The target is the ascorbate-specific phosphotransferase enzyme IIB component.

Target sequence: MLNILCVCGNGMGTSTILKISVKKICDEHNIDAAVESCSFGEALSFITTTDLVLTSPEWAGMLPPSNAVIAETKNLIDTAAVTETLLAAVKEHFPNEIK

Starting minibinder sequence: SIAKEELKEQGSKLSALELMKRIRRAWRNGELTMKEIREIVKAYVKKNPQYSDNEEEVLLDFVDDMNLFAKKGRYDAVEEIFDQLLTFAKELDQ

Co-folded model of the target and the binder:
Amino acid sequence: MLNILCVCGNGMGTSTILKISVKKICDEHNIDAAVESCSFGEALSFITTTDLVLTSPEWAGMLPPSNAVIAETKNLIDTAAVTETLLAAVKEHFPNEIK
Amino acid sequence: SIAKEELKEQGSKLSALELMKRIRRAWRNGELTMKEIREIVKAYVKKNPQYSDNEEEVLLDFVDDMNLFAKKGRYDAVEEIFDQLLTFAKELDQ
């Protein structure tokens, strides 16, 4: 089971939207994942148990060091862009989590 | 500022996308601060009750994030976040 963390700013509203989109994508593409969201300020608390972080480039450069794979998309609200980025990262780094 | 009062008064009847485009243009021209943008967004949502508290929170999160990067002098990041805000606003108009 893949632990995915959605990080998209200082507020919980934007990260919650991303979490909902990512859960739907995982369900539709048979990816076995636990999806969580956090504000940027909360990322330190979650990132050490996270396999994959989904975020945008402006936030990615500010994340604390970790072993997590960082997947970046320029537009976290664009569902097509998020889908493309997520699937590419999972296929490259976690292919066994796709059923 | 004059731009702030104009957008608060006249902006309530614009689509969310059109409002954000005018805000972006005024900000680029030095006519609005991020604080003033936040006030315009709050006034807009108050006059458009079809938007949920969650949707208001998302709009304000974008403004607060832009303010963070503007204070750091990262105007490239501010523009990227404006692009995301416009995408969200377009979806609100559906």

All structures and binding changes here come from a computational model assessing predicted interfaces, not from measurement.

## Round 1: Ile2 and Glu91

With asparagine in place of Ile2 and lysine in place of Glu91, the binder is predicted to bind better than the starting design, which has no reliable pose on the target. Lys91, on helix 5, rests against target Ile77 and hydrogen-bonds to its backbone, while Asn2, on helix 1, makes no lasting contact. Lysine can donate a hydrogen bond where glutamate cannot, making it the likelier contributor, though neither swap is tested alone. This variant becomes the reference, the design on which further swaps are made.

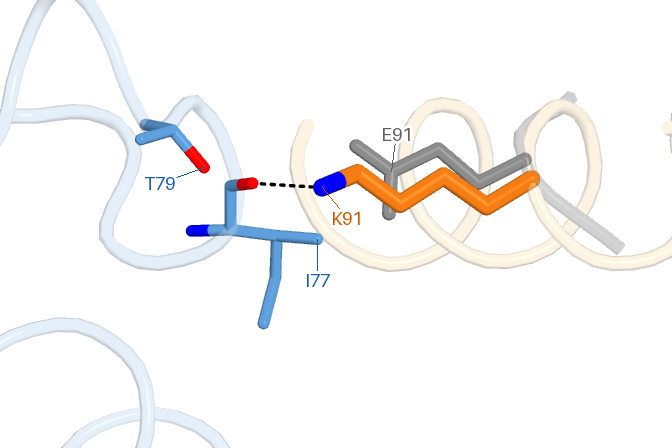
Lysine (orange) in place of Glu91 (gray), with target Ile77 and Thr79 in blue. Only one of the repeated predictions is pictured each time, with dashes for its possible hydrogen bonds; the text follows the consensus of the predictions, so the two can differ.

## Round 2: Asp65

Methionine in place of Asp65 makes predicted binding far weaker. From helix 4, the aspartate hydrogen-bonds to the backbone of target Asn10 and lies against target Trp59. With methionine the model cannot place the binder reliably, plausibly because a nonpolar side chain gives up that bond. Asp65 stays.

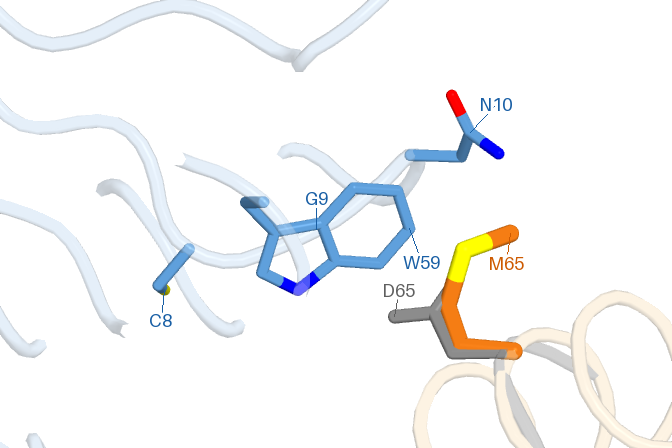
Methionine in place of Asp65, overlaid on the reference pose near target Asn10 and Trp59.

## Round 3: Gln84

With leucine in place of Gln84, predicted affinity falls sharply. This helix 5 glutamine touches target Asn75 and hydrogen-bonds to target Glu58 and the backbone of target Leu76. Leucine's side chain cannot form such bonds, which may be why no dependable pose remains. The swap is dropped.

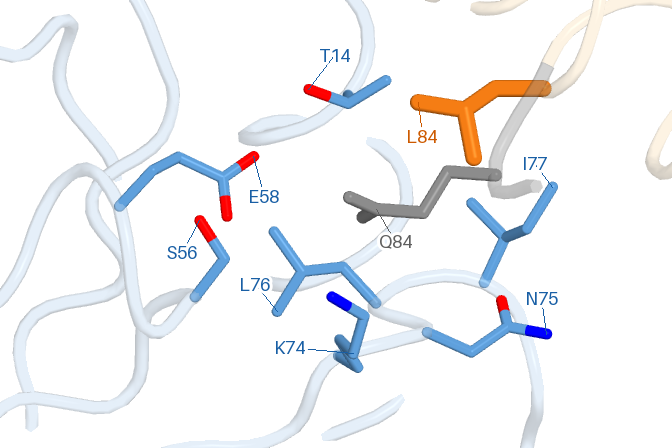
Leucine in place of Gln84, among target Glu58, Asn75 and Leu76.

## Round 4: Asp65 and Glu80

Tyrosine in place of Asp65, together with threonine in place of Glu80, comes out far behind in the prediction. Threonine removes a negative charge on helix 5 close to target Glu58, which should be welcome, yet the docking becomes uncertain. Losing the aspartate's bond to target Asn10 is the likelier cause, given round 2. Neither swap is kept.

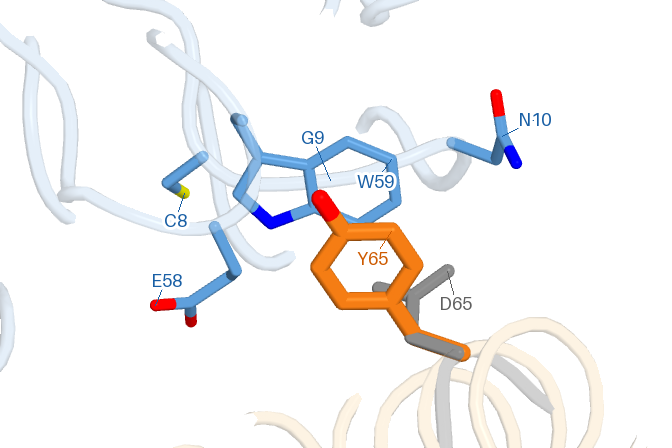
Tyrosine in place of Asp65, overlaid on the reference pose near target Asn10, Glu58 and Trp59.

## Round 5: Leu68 and Gln84

The variant with phenylalanine in place of Leu68 and methionine in place of Gln84 is predicted to bind far worse. In the reference, Leu68 on helix 4 leans on target Trp59, and Gln84 bonds to target Glu58 and Leu76. The variant gives no trustworthy pose to compare, though round 3 casts suspicion on losing glutamine. The reference stands.

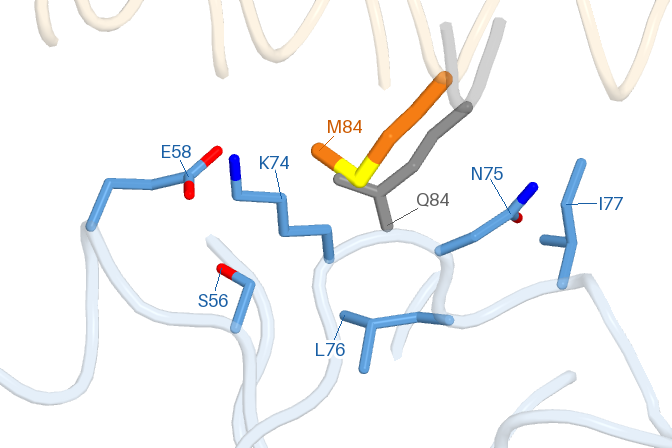
Methionine in place of Gln84, beside target Glu58, Asn75 and Leu76.

## Round 6: Phe62

Histidine in place of Phe62 is expected to hurt binding badly. The helix 4 phenylalanine sits against target Thr14 and Ile77, and without it the binder has no clear placement. A smaller, more polar ring probably covers their nonpolar surfaces less well. Phe62 is retained.

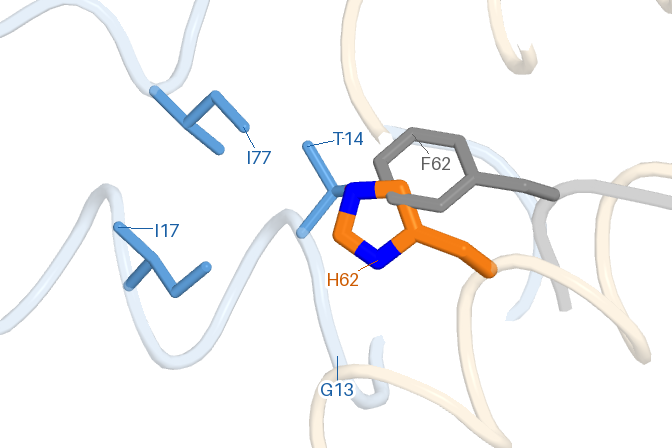
Histidine in place of Phe62, with target Thr14, Ile17 and Ile77.

## Round 7: Leu68 and Phe88

With phenylalanine in place of Leu68 and tyrosine in place of Phe88, predicted affinity rises. Phe68 keeps leucine's contact with target Trp59 and also reaches target Met62. On helix 5, Tyr88 still meets target Ile17 and adds target Ile77, while binder Asp65 now touches target Gly9.

The larger side chains seem to cover more hydrophobic surface, though their contributions cannot be separated. Both enter the reference. That Phe68 is accepted here further implicates Met84 in round 5.

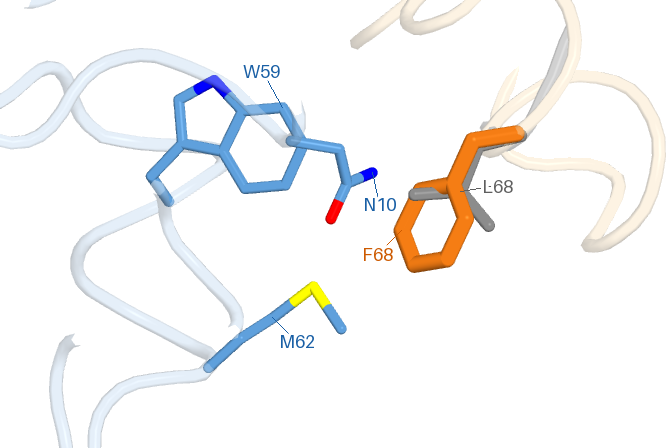
Phenylalanine in place of Leu68, beside target Trp59 and Met62.

## Round 8: Tyr88

Histidine in place of Tyr88 leaves predicted binding much weaker. Tyrosine spans target Ile17 and Ile77, whereas the histidine variant finds no convincing pose. As at position 62, a small polar ring appears to be a poor partner for isoleucine. Tyr88 stays.

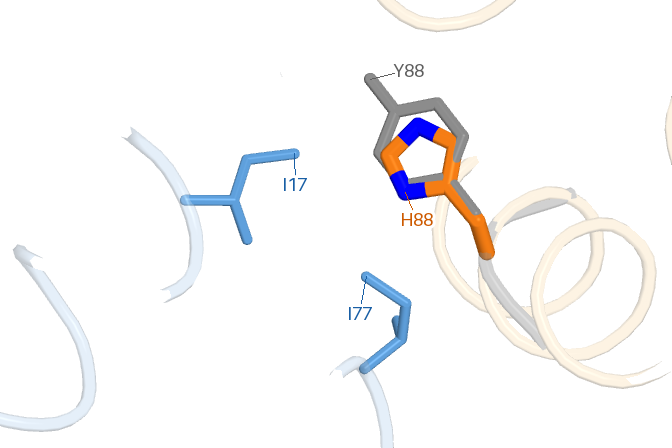
Histidine in place of Tyr88, overlaid on the reference pose with target Ile17 and Ile77.

## Round 9: Asp61 and Gln84

Serine in place of Asp61 and asparagine in place of Gln84 put the design far behind in the prediction. Asp61, on helix 4, touches target Gly11 and hydrogen-bonds to the backbone of target Gly13, while Gln84 bridges target Glu58 and Leu76. Both replacements are polar but shorter and may not reach these partners, although the pose is too uncertain to tell. Both are discarded.

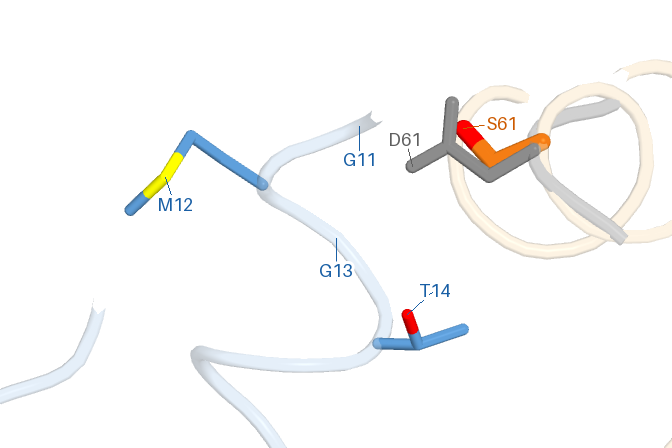
Serine in place of Asp61, overlaid on the reference pose near target Gly11 and Gly13.

## Round 10: Phe62 and Phe68

With tyrosine in place of both Phe62 and Phe68, predicted affinity falls steeply. The reference rings meet target Thr14 and Ile77, and target Trp59 and Met62, respectively; the variant cannot be docked with confidence. An added hydroxyl may be crowded or buried without a partner at either site. Both phenylalanines remain.

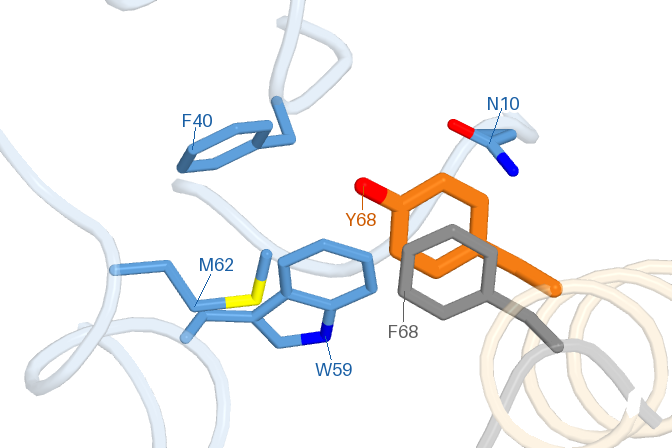
Tyrosine in place of Phe68, with target Asn10, Phe40, Trp59 and Met62.

## Round 11: Asn54

Phenylalanine in place of Asn54 is expected to help binding. The asparagine, on helix 4, has no persistent contact with the target, but the ring lies against target Gly13, Thr16 and Ile17. It probably extends the hydrophobic interface along this target helix, where glycine leaves room for a close approach. Phe54 joins the reference.

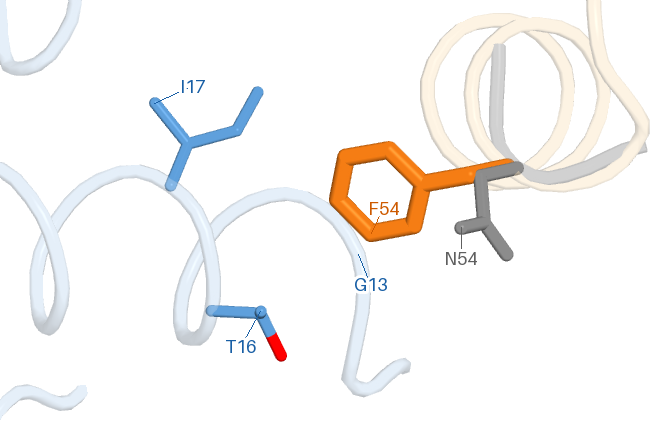
Phenylalanine in place of Asn54, beside target Gly13, Thr16 and Ile17.

## Round 12: Asp61

Given histidine in place of Asp61, the binder is predicted to bind much worse. Aspartate fits against target Gly11 and bonds to the backbone of target Gly13; histidine yields no reliable pose. Backbone NH groups at the start of a helix favor a compact, negatively charged acceptor, which may explain the preference. Asp61 is kept.

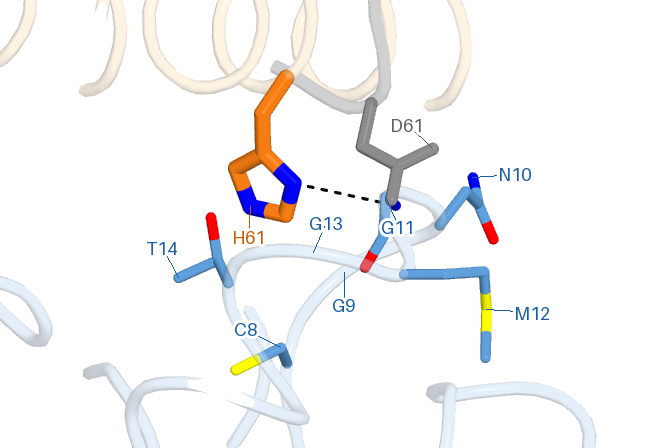
Histidine in place of Asp61, near target Gly11, Met12 and Gly13.

## Round 13: Val58 and Gln84

Isoleucine in place of Val58, with aspartate in place of Gln84, makes predicted binding far weaker. Val58, on helix 4, contacts target Gly13 and Ile17 in the reference, but the variant's placement is unresolved. Aspartate is the stronger suspect, being shorter than glutamine and liable to repel target Glu58. Neither swap goes forward.

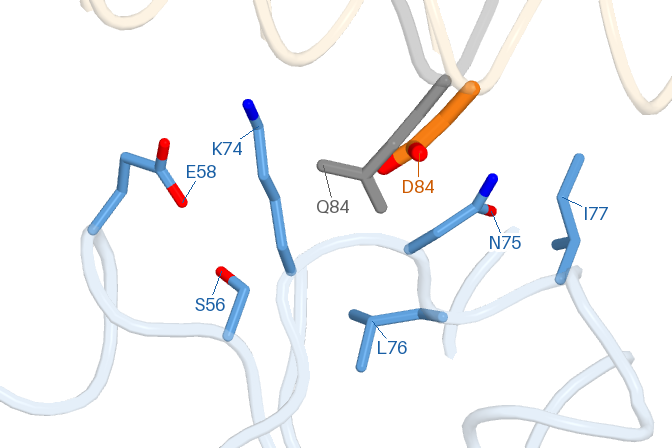
Aspartate in place of Gln84, among target Glu58, Asn75 and Leu76.

## Round 14: Glu80

With asparagine in place of Glu80, predicted affinity rises greatly. Glutamate only grazes target Glu58 and Lys74. Asparagine hydrogen-bonds to that Glu58, settles against Lys74 and bonds to its backbone, and binder Gln84 gains a bond to the same backbone. A neutral amide apparently turns charge repulsion into a polar network. The reference takes on Asn80.

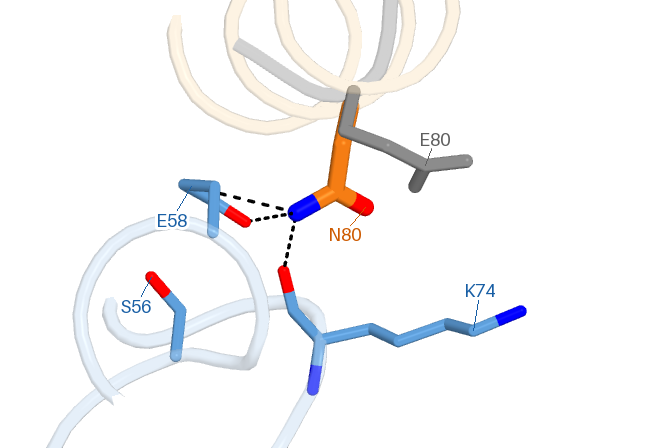
Asparagine in place of Glu80, with target Ser56, Glu58 and Lys74.

## Round 15: Val58 and Gln84

Pairing isoleucine in place of Val58 with methionine in place of Gln84 comes out behind in the prediction. Ile58 touches target Gly13 and Ile17 just as valine does. Met84 lies along target Asn75, Leu76 and Ile77 but forfeits glutamine's hydrogen bonds to target Glu58, Lys74 and Leu76. The extra packing seems not to repay that loss, and the reference is unchanged.

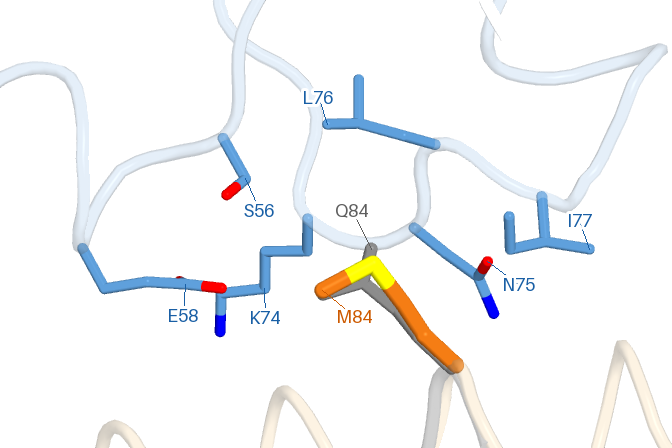
Methionine in place of Gln84, with target Glu58 and Lys74 through Ile77.

## Round 16: Ala16 and Val58

Leucine in place of Ala16 and isoleucine in place of Val58 leave predicted binding about the same. Binder position 16, on helix 2, has no stable target contact either way. Ile58 retains target Gly13 and Ile17, and binder Asn80 adds packing against target Glu58. Isoleucine thus looks tolerated, pointing to position 84 for the losses in rounds 13 and 15. Neither swap is adopted.

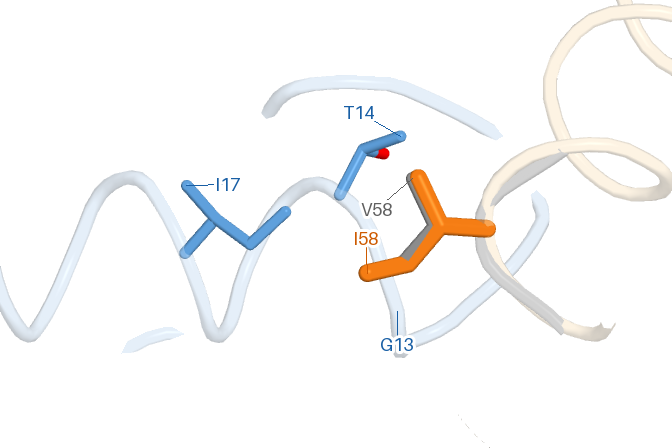
Isoleucine in place of Val58, beside target Gly13, Thr14 and Ile17.

## Round 17: Thr87

Tyrosine in place of Thr87 is expected to hurt binding severely. The helix 5 threonine hydrogen-bonds to target Asn75 and touches target Ile77. Tyrosine keeps the Ile77 contact and reaches target Asp78, but loses the bond. Binder Tyr88 also parts from target Ile17, and binder Lys91 loses its hold on target Ile77, suggesting that the bulky ring displaces this end of the helix. Thr87 stays.

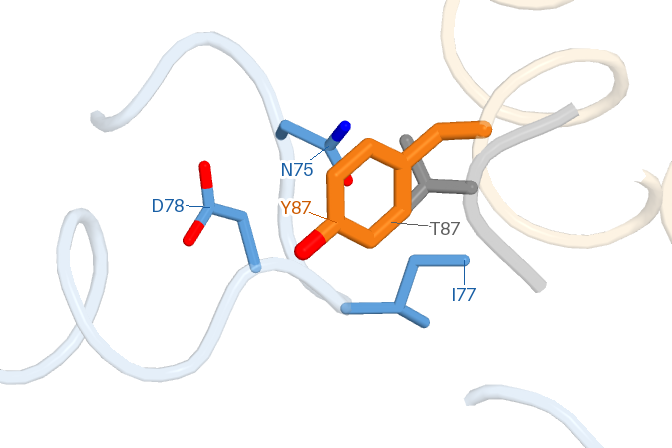
Tyrosine in place of Thr87, near target Asn75, Ile77 and Asp78.

## What the predictions favor

The best design is the round 14 variant, predicted to bind far better than the start. It carries Asn2, Phe54, Phe68, Asn80, Tyr88 and Lys91.

Final sequence: SNAKEELKEQGSKLSALELMKRIRRAWRNGELTMKEIREIVKAYVKKNPQYSDFEEEVLLDFVDDMNFFAKKGRYDAVENIFDQLLTYAKKLDQ

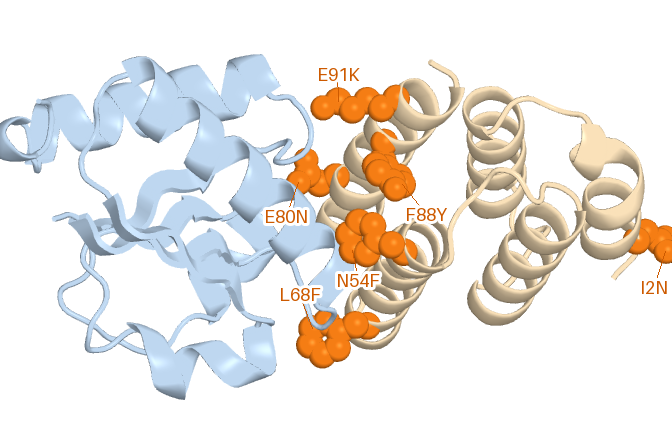
The final complex, with the target pale blue, the binder pale orange and side chains that differ from the start as orange spheres.

Binder helices 4 and 5 carry the modelled interface. The predictions favor hydrophobic cover from Phe54, valine or isoleucine at 58, Phe62 and Tyr88 over the target's Gly13 to Ile17 stretch and Ile77. Binder Phe68 and Phe69, the latter never varied, cover target Trp59 and Met62.

Among polar positions, they favor aspartates at 61 and 65 for the backbone of target Gly13 and Asn10, and neutral amides, Asn80 and Gln84, for target Glu58 and the nearby backbone. Small, polar Thr87 suits target Asn75, and Lys91 bonds to target Thr79 and the backbone of target Ile77.

The predictions argue against a negative charge facing target Glu58, any tested replacement of binder Gln84, histidine at 62 or 88, tyrosine at 62 and 68 together, and bulkier side chains at 61, 65 or 87.